Editing a helical minibinder against an RNA methyltransferase domain

A binder at this site has to cover aromatic and aliphatic side chains that lie among charged residues and exposed loop backbone. Burying nonpolar surface is generally favorable, but a polar group stripped of its water needs a new partner. The target is a bacterial RNA 2-O ribose methyltransferase substrate binding domain-containing protein, and the sequence here may be just one domain of it.

Target sequence: MISQSKLKYYSSLLQKKYRRDEKKFLVEGKKLVEEGLQQNRYPCEIIFITNEFKENNEEFIFSSLRNFQFEIIRTIDFNRLCDTQQPQGIVAVFQIPLNDEQPKLVSRKIIYLEEIADPGNLGTIIRTCDWFGYSQILLSKNCVELFNPKVIRASMGSLFHLSVSENVELPFLLSLKKLGFEILCSDLEGKIFSEIEKPEKVILCFSSEADGPSSALVAASDYQITIPKTCPTARQEGNAESLNVASASAILLNYFS

The binder has 90 residues and meets the site with two helices and the loop between them.

Starting sequence: GRRIRRRLRERREDLRELPRALEAAIALQLDQIAFLLEEAESGGSSDPDEDREEIRRGFRELMRLLRLLARVMMIAFFAELEEEEEERRR

Backbone model:
């Protein structure tokens, strides 16, 4: 049914290089594919399903796939398109729109993520932003790729709901300060978040746990903010060092939402 | 005593906002753990040991958040008792 050259082409999208060169990515799983199709933020090019998936999901196919190109392929061929070990039997190819311009400003509350290298953390933070109603995320150059399959899965579909821009540099953030944005940088040190009057226009910045914010980001920021330690002793024997970036982001995102 | 009361007064806004924020973080951490469990159940990544370690880290973070919430609520409780005592002495 599917030609070997077509299968080779789409399976290459499991690799970052080909996702970047072709401006396409793979989404695996019924729930995630459905979210992507409903939100239509990224155009769907084609959907691949197994015969077993078709037999067990006829209503979904009728209701959710009827306006999209889909192909039934053999399970052995389908498995070459998958990142997971026990796939559900559906994968979709979405297109990344060409965008060589600076990000368009679509929100007064912007999230900047600096050098978030862990796909699970990036996906979780995207999920958290969606949960609190933030609609715009900017990623620094050295973040894990947005369309990494694990990032997509860990975002639990939130990737499709938000404006997420990759490779955003500090000069862009500085340009937003001229439009009245305040830059707040999360760190282990700084003003306790509840002492900050919530700005009308804000860029909340989160960085890797290992390195914290870069000196350039700190210099660009109006405040460094932190989550307080609630006990007289800053560290106790056997105590964890700091909240992971996902937990810290949830606390701060809740406050500023 | 007096030093502790001054600290509690200086941090009263934290005592109002932090429990709410921690409850939200806990809800999201539970959501993440549920995702990790479902991911592992449906095959997960190509590395089952890494999948198990992610789940373990998720539960450790949940426990940390819960302990922090309990601590903040305890401090807030004693701050209210101190405030009530001060009002009665007026």

Every complex described here is a computed model, so every binding outcome is a prediction and not a measurement. Each mutant is made from the running best, initially the starting design, and judged against it.

The first mutant pairs Leu18→Glu in helix 1 with Leu65→Phe in helix 2, and is predicted to diminish binding sharply. In the starting design, Leu18 rests against the target's Phe193 and Pro228, and Leu65 against its Leu243. The mutant cannot be placed reliably on the target, so there are no new contacts to read. A carboxylate in nonpolar surroundings is a plausible culprit, but the larger ring at position 65 could also be responsible.

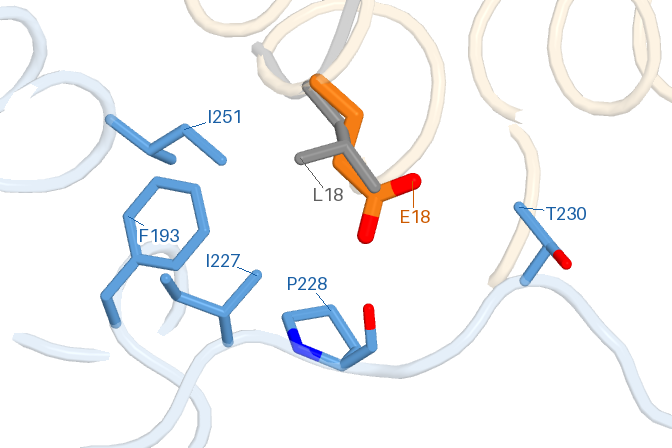
Leu18→Glu near target Phe193, Pro228 and Ile251, with the old side chain gray, the new one orange and target residues blue. Dashes in these pictures mark polar contacts in a single prediction; some don't hold up in repeat predictions, and the text doesn't count them.

Leu18→Trp, together with Gly43→Ala in the loop, is predicted to diminish binding. The indole keeps the target's Phe193 and Pro228 and also reaches Cys231, Pro232 and Ile251, while Ala43, like the glycine, only grazes a target loop. Other contacts appear, including a salt bridge from binder Arg71 to target Glu237, but binder Arg64 loses its hydrogen bond to the backbone of target Ala240. Touching more of the target evidently need not mean fitting it better.

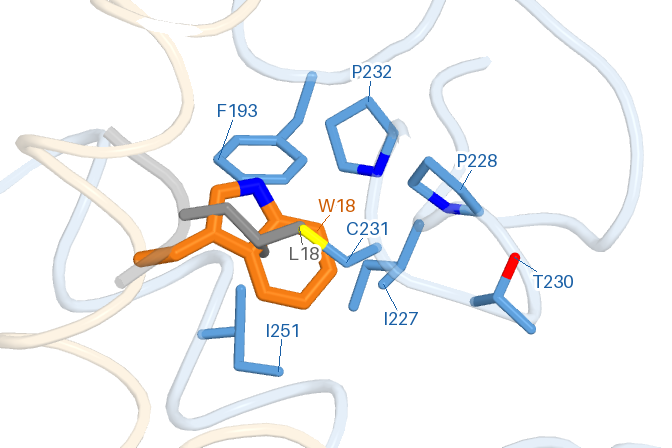
Leu18→Trp with target Phe193, Pro228, Cys231, Pro232 and Ile251.

On its own, Leu18→Trp is again predicted to diminish binding. Here the ring lies against the target's Phe193, Ile227 and Pro228, and binder Glu61, on the other helix, loses its packing against target Asn244. Tryptophan is therefore enough to do the harm. I infer that this spot suits a nonpolar side chain of moderate size, and Leu18 stays.

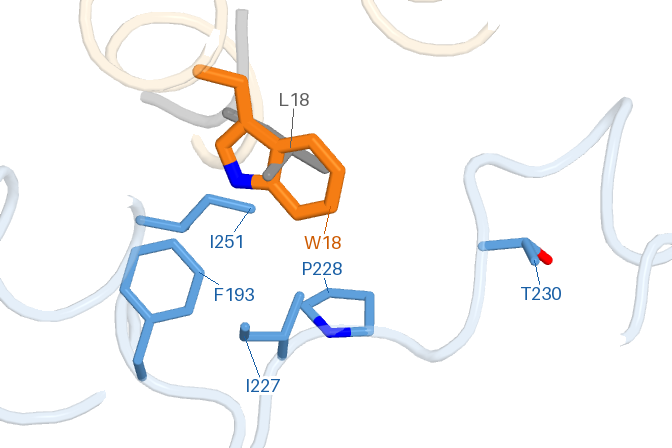
Leu18→Trp with target Phe193, Ile227 and Pro228.

Combining Leu22→Ile in helix 1 with Ile75→Thr in helix 2 leaves predicted binding about the same. Isoleucine meets the target's Ile251 as leucine does, while the smaller Thr75 keeps only a glancing contact with target Thr230. Binder Ser46 gains a backbone hydrogen bond with target Asp83. Either these changes matter little or they cancel, and neither edit is kept.

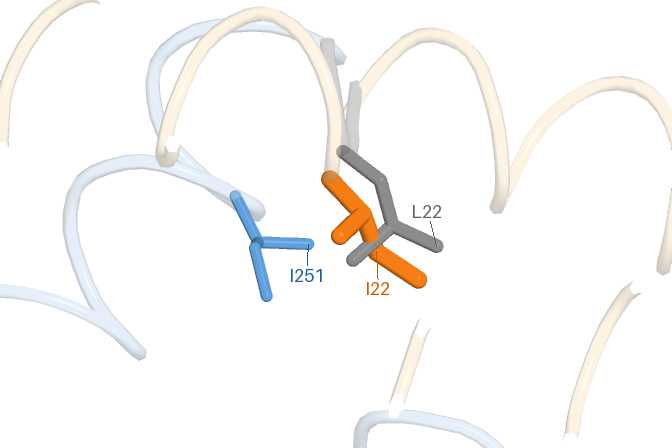
Leu22→Ile beside target Ile251.

The single edit Ala21→Leu, in helix 1, is predicted to boost binding. Alanine's methyl group reaches only the target's Ile251, whereas leucine also meets Phe193, Asn254 and Tyr255. The likely explanation is that alanine leaves a largely hydrophobic hollow underfilled, and leucine occupies it without adding a polar group that needs a partner. This mutant becomes the running best.

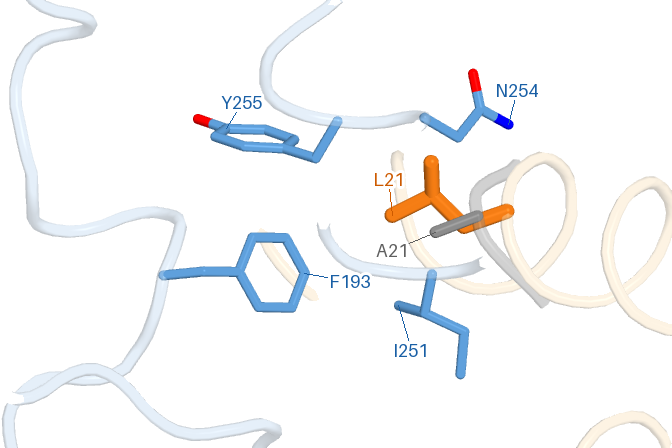
Ala21→Leu among target Phe193, Ile251, Asn254 and Tyr255.

With Glu39→Asp, late in helix 1, predicted binding is essentially unchanged. The shorter acid preserves the salt bridge to the target's Arg153 but no longer lies along that residue, and binder Ala24 slips away from target Phe132. Glutamate's extra methylene seems to count for little. The running best keeps Glu39.

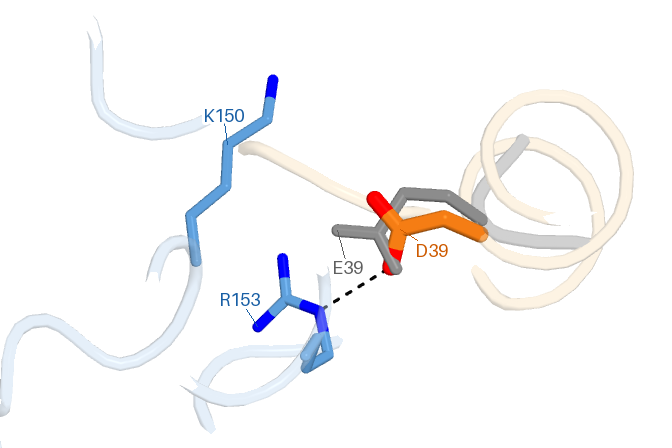
Glu39→Asp near target Lys150 and Arg153.

Ser42→Arg at the end of helix 1 and Leu68→Phe in helix 2 are together predicted to boost binding. Residue 42 makes the same hydrogen bond with the target's Gln86 before and after, as is reasonable for a bond between backbones. Position 68 changes more: leucine contacts target Cys231, while phenylalanine spreads across Ile227, Thr230 and Leu243. Elsewhere, binder Asp14 trades a hydrogen bond to target Ser194 for contact with Ile192, and binder Leu65 reaches target Ser247. A broad ring covering nonpolar surface is the more persuasive explanation, although the pair does not isolate it. Both edits are carried forward.

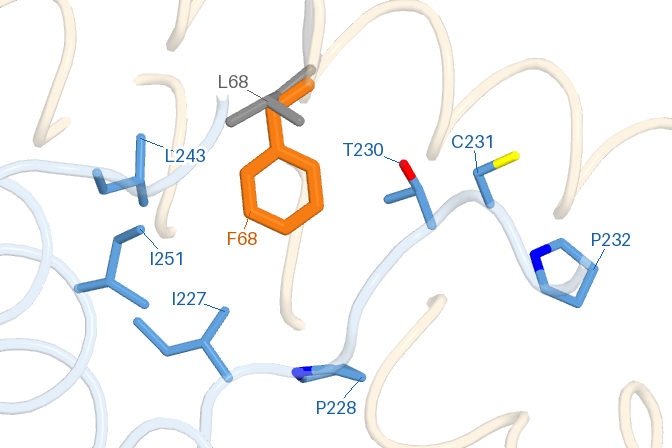
Leu68→Phe with target Ile227, Thr230, Cys231 and Leu243.

A mutant with Gln32→His and Phe35→Met, both in helix 1, is predicted to bind about as well as the running best. Histidine takes over the hydrogen bond to the target's Thr124. Methionine still covers target Ala154 and Met156 but gives up Arg153, which also loses its packing with binder Glu39. Each replacement seems to preserve enough of the original chemistry, and neither is adopted.

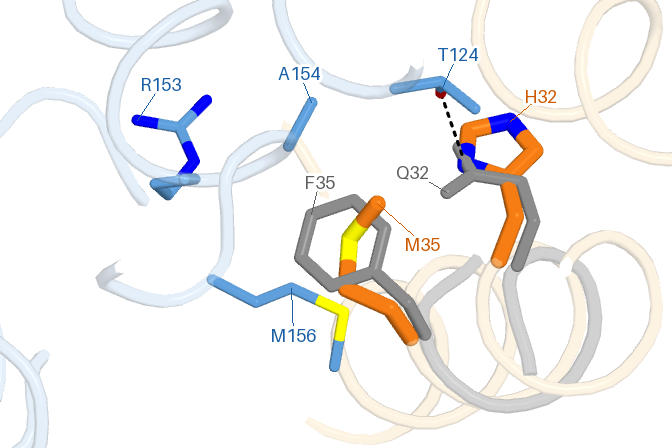
Phe35→Met and Gln32→His with target Thr124, Arg153, Ala154 and Met156.

Leu22→Ile returns alongside Glu39→Ser, and predicted binding holds steady. Ile22 now only brushes the target's Ile251, and serine has no lasting contact to replace the salt bridge with target Arg153. New contacts, from binder Phe68 to target Ile251 and from the backbone of binder Ser45 to target Gln85, may compensate. The salt bridge looks dispensable here, perhaps because water competes well for both charges. The running best is unchanged.

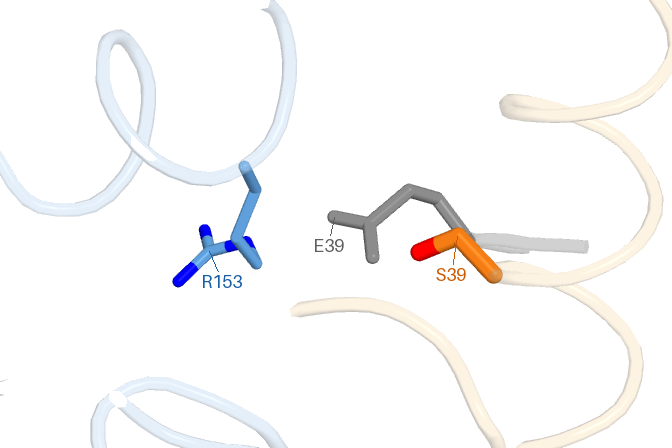
Glu39→Ser beside target Arg153.

Making Glu13→Gln and Arg42→Gln in helix 1 has no appreciable effect on predicted binding. Residue 13 still sits against the target's Ser194, and residue 42 retains its backbone bond with target Gln86. Neither contact requires a charge, which may explain why neutral amides serve. These edits are set aside.

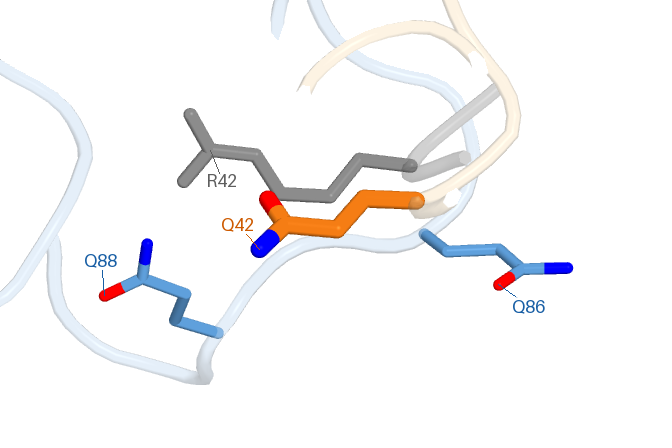
Arg42→Gln near target Gln86 and Gln88.

The pairing of Leu21→Ile in helix 1 and Glu61→Gln in helix 2 is predicted to diminish binding. Ile21 touches the same target residues as leucine. Gln61 keeps the hydrogen bonds to the target's Ser247 and the Asn244 backbone, though its packing shifts from Ser247 toward Leu243, and binder Asp14 loses target Ile192. Such similar contacts do not readily explain the result. A β-branched side chain may fit the hollow less well, or an amide may accept weaker hydrogen bonds than a carboxylate. Leu21 and Glu61 both stay.

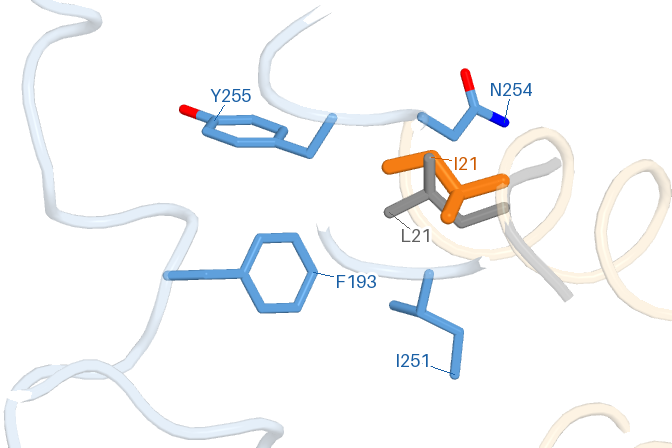
Leu21→Ile among target Phe193, Ile251, Asn254 and Tyr255.

Leu22→Phe with Phe68→Leu is predicted to diminish binding. The ring at position 22 finds nothing beyond the target's Ile251, which leucine already reaches. Leu68 keeps target Leu243 and returns to Cys231, but lets go of Ile227 and Thr230. This agrees with the earlier gain when Phe68 arrives, though Phe22 may carry its own cost. Neither edit is retained.

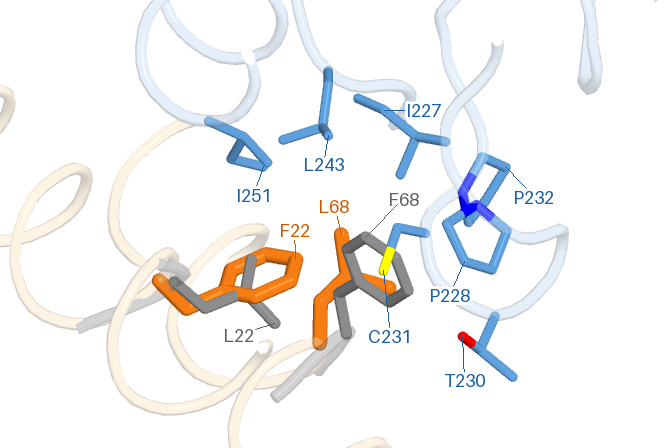
Phe68→Leu and Leu22→Phe with target Ile227, Thr230, Cys231, Leu243 and Ile251.

In helix 1, Asp14→Glu and Asp31→Ile are jointly predicted to boost binding. Glu14 lies against the target's Ile192, as aspartate does. Position 31 exchanges a salt bridge with target Arg127 for nonpolar contact with Met156. The early part of the helix also engages more closely: binder Arg11 hydrogen-bonds to the backbone of target Lys229, and binder Leu15 and Glu17 meet target Pro228 and Phe193, respectively. Covering the methionine may help, and so may replacing aspartates, which are poor helix formers. The credit cannot be divided, and both edits enter the running best.

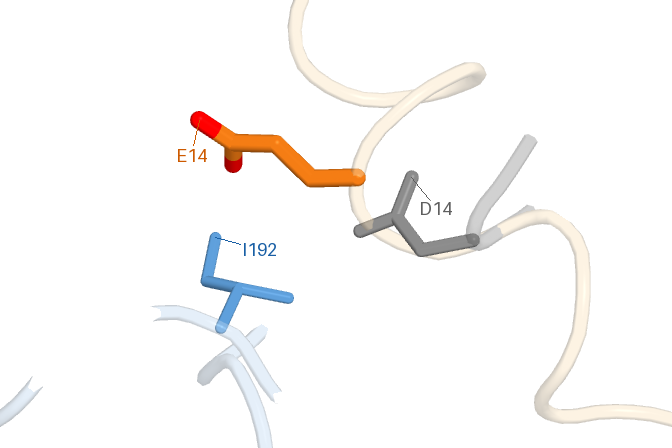
Asp14→Glu beside target Ile192, with the old binder laid onto the new pose.

The loop edit Ser45→Gly leaves predicted binding much as it is. Serine only skims the target's Asp83 and Gln85, and glycine makes no persistent contact. Backbone hydrogen bonding with target Gln85 passes from binder Gly44 to Arg42 and Gly43, suggesting a loop that can rearrange at little cost. Ser45 remains.

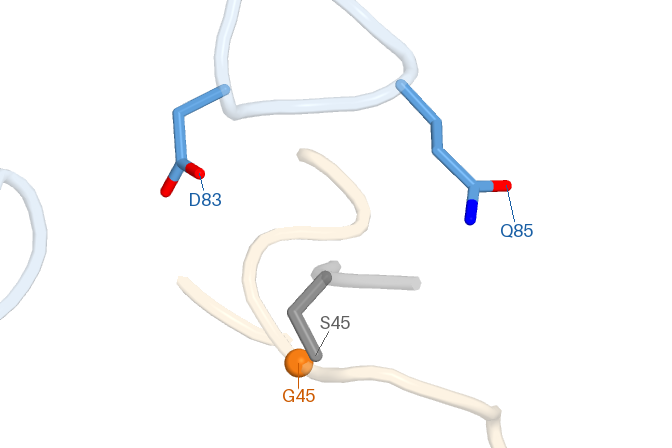
Ser45→Gly near target Asp83 and Gln85.

For Ala24→Met in helix 1 with Gly44→Ser in the loop, the prediction is again no real change in binding. Methionine settles against the target's Phe132, which alanine scarcely reaches. Ser44 loses glycine's backbone bond with target Gln85, and binder Arg42 and Gly43 take it up. The added nonpolar contact brings no net benefit in this pairing, and the edits are not kept.

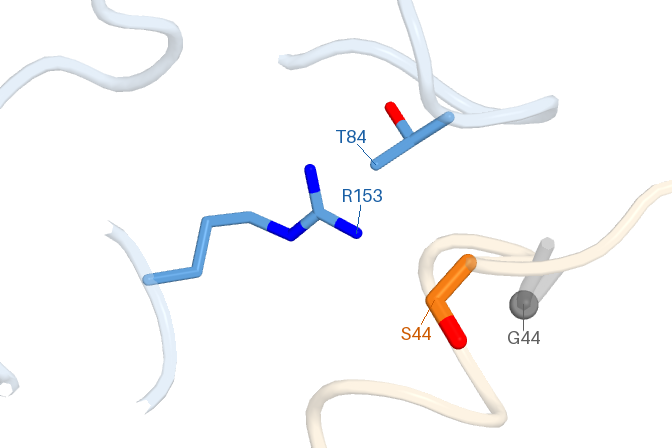
Gly44→Ser near target Thr84 and Arg153.

The best design overall carries Asp14→Glu, Ala21→Leu, Asp31→Ile, Ser42→Arg and Leu68→Phe. Together these edits are predicted to boost binding greatly over the start, and the interface is modelled with confidence.

Final sequence: GRRIRRRLRERREELRELPRLLEAAIALQLIQIAFLLEEAERGGSSDPDEDREEIRRGFRELMRLLRFLARVMMIAFFAELEEEEEERRR

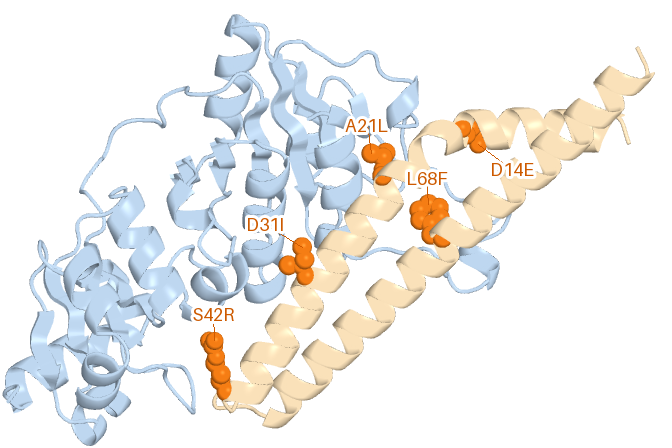
The whole final complex, with the target pale blue, the binder pale orange and side chains that differ from the start as orange spheres.

The predictions favor a binder that covers the target's nonpolar surface with side chains of fitting size. Leucines at binder positions 18, 21 and 22 cover the patch formed by target Phe193, Pro228, Ile251 and Tyr255, and Leu21 is the one gain traced to a single edit. Phe68 against target Ile227, Thr230 and Leu243 is also favored, as is Ile31 against target Met156 in company with binder Glu14, though that evidence comes from paired edits. Binder Leu28 covers target Trp131 and Phe132 but is untested.

Among polar contacts, the models support keeping binder Glu61 by target Asn244 and Ser247, with the same caution about pairing. They tolerate glutamine or histidine at binder position 32, phenylalanine or methionine at 35, and the changes tried at 13, 39, 44 and 45, while position 42 bonds through its backbone. They disfavor tryptophan at 18, and the combinations of Glu18 with Phe65, Ile21 with Gln61, and Phe22 with Leu68. On this target, a close nonpolar fit appears to matter more to predicted binding than the salt bridges to its Arg127 and Arg153.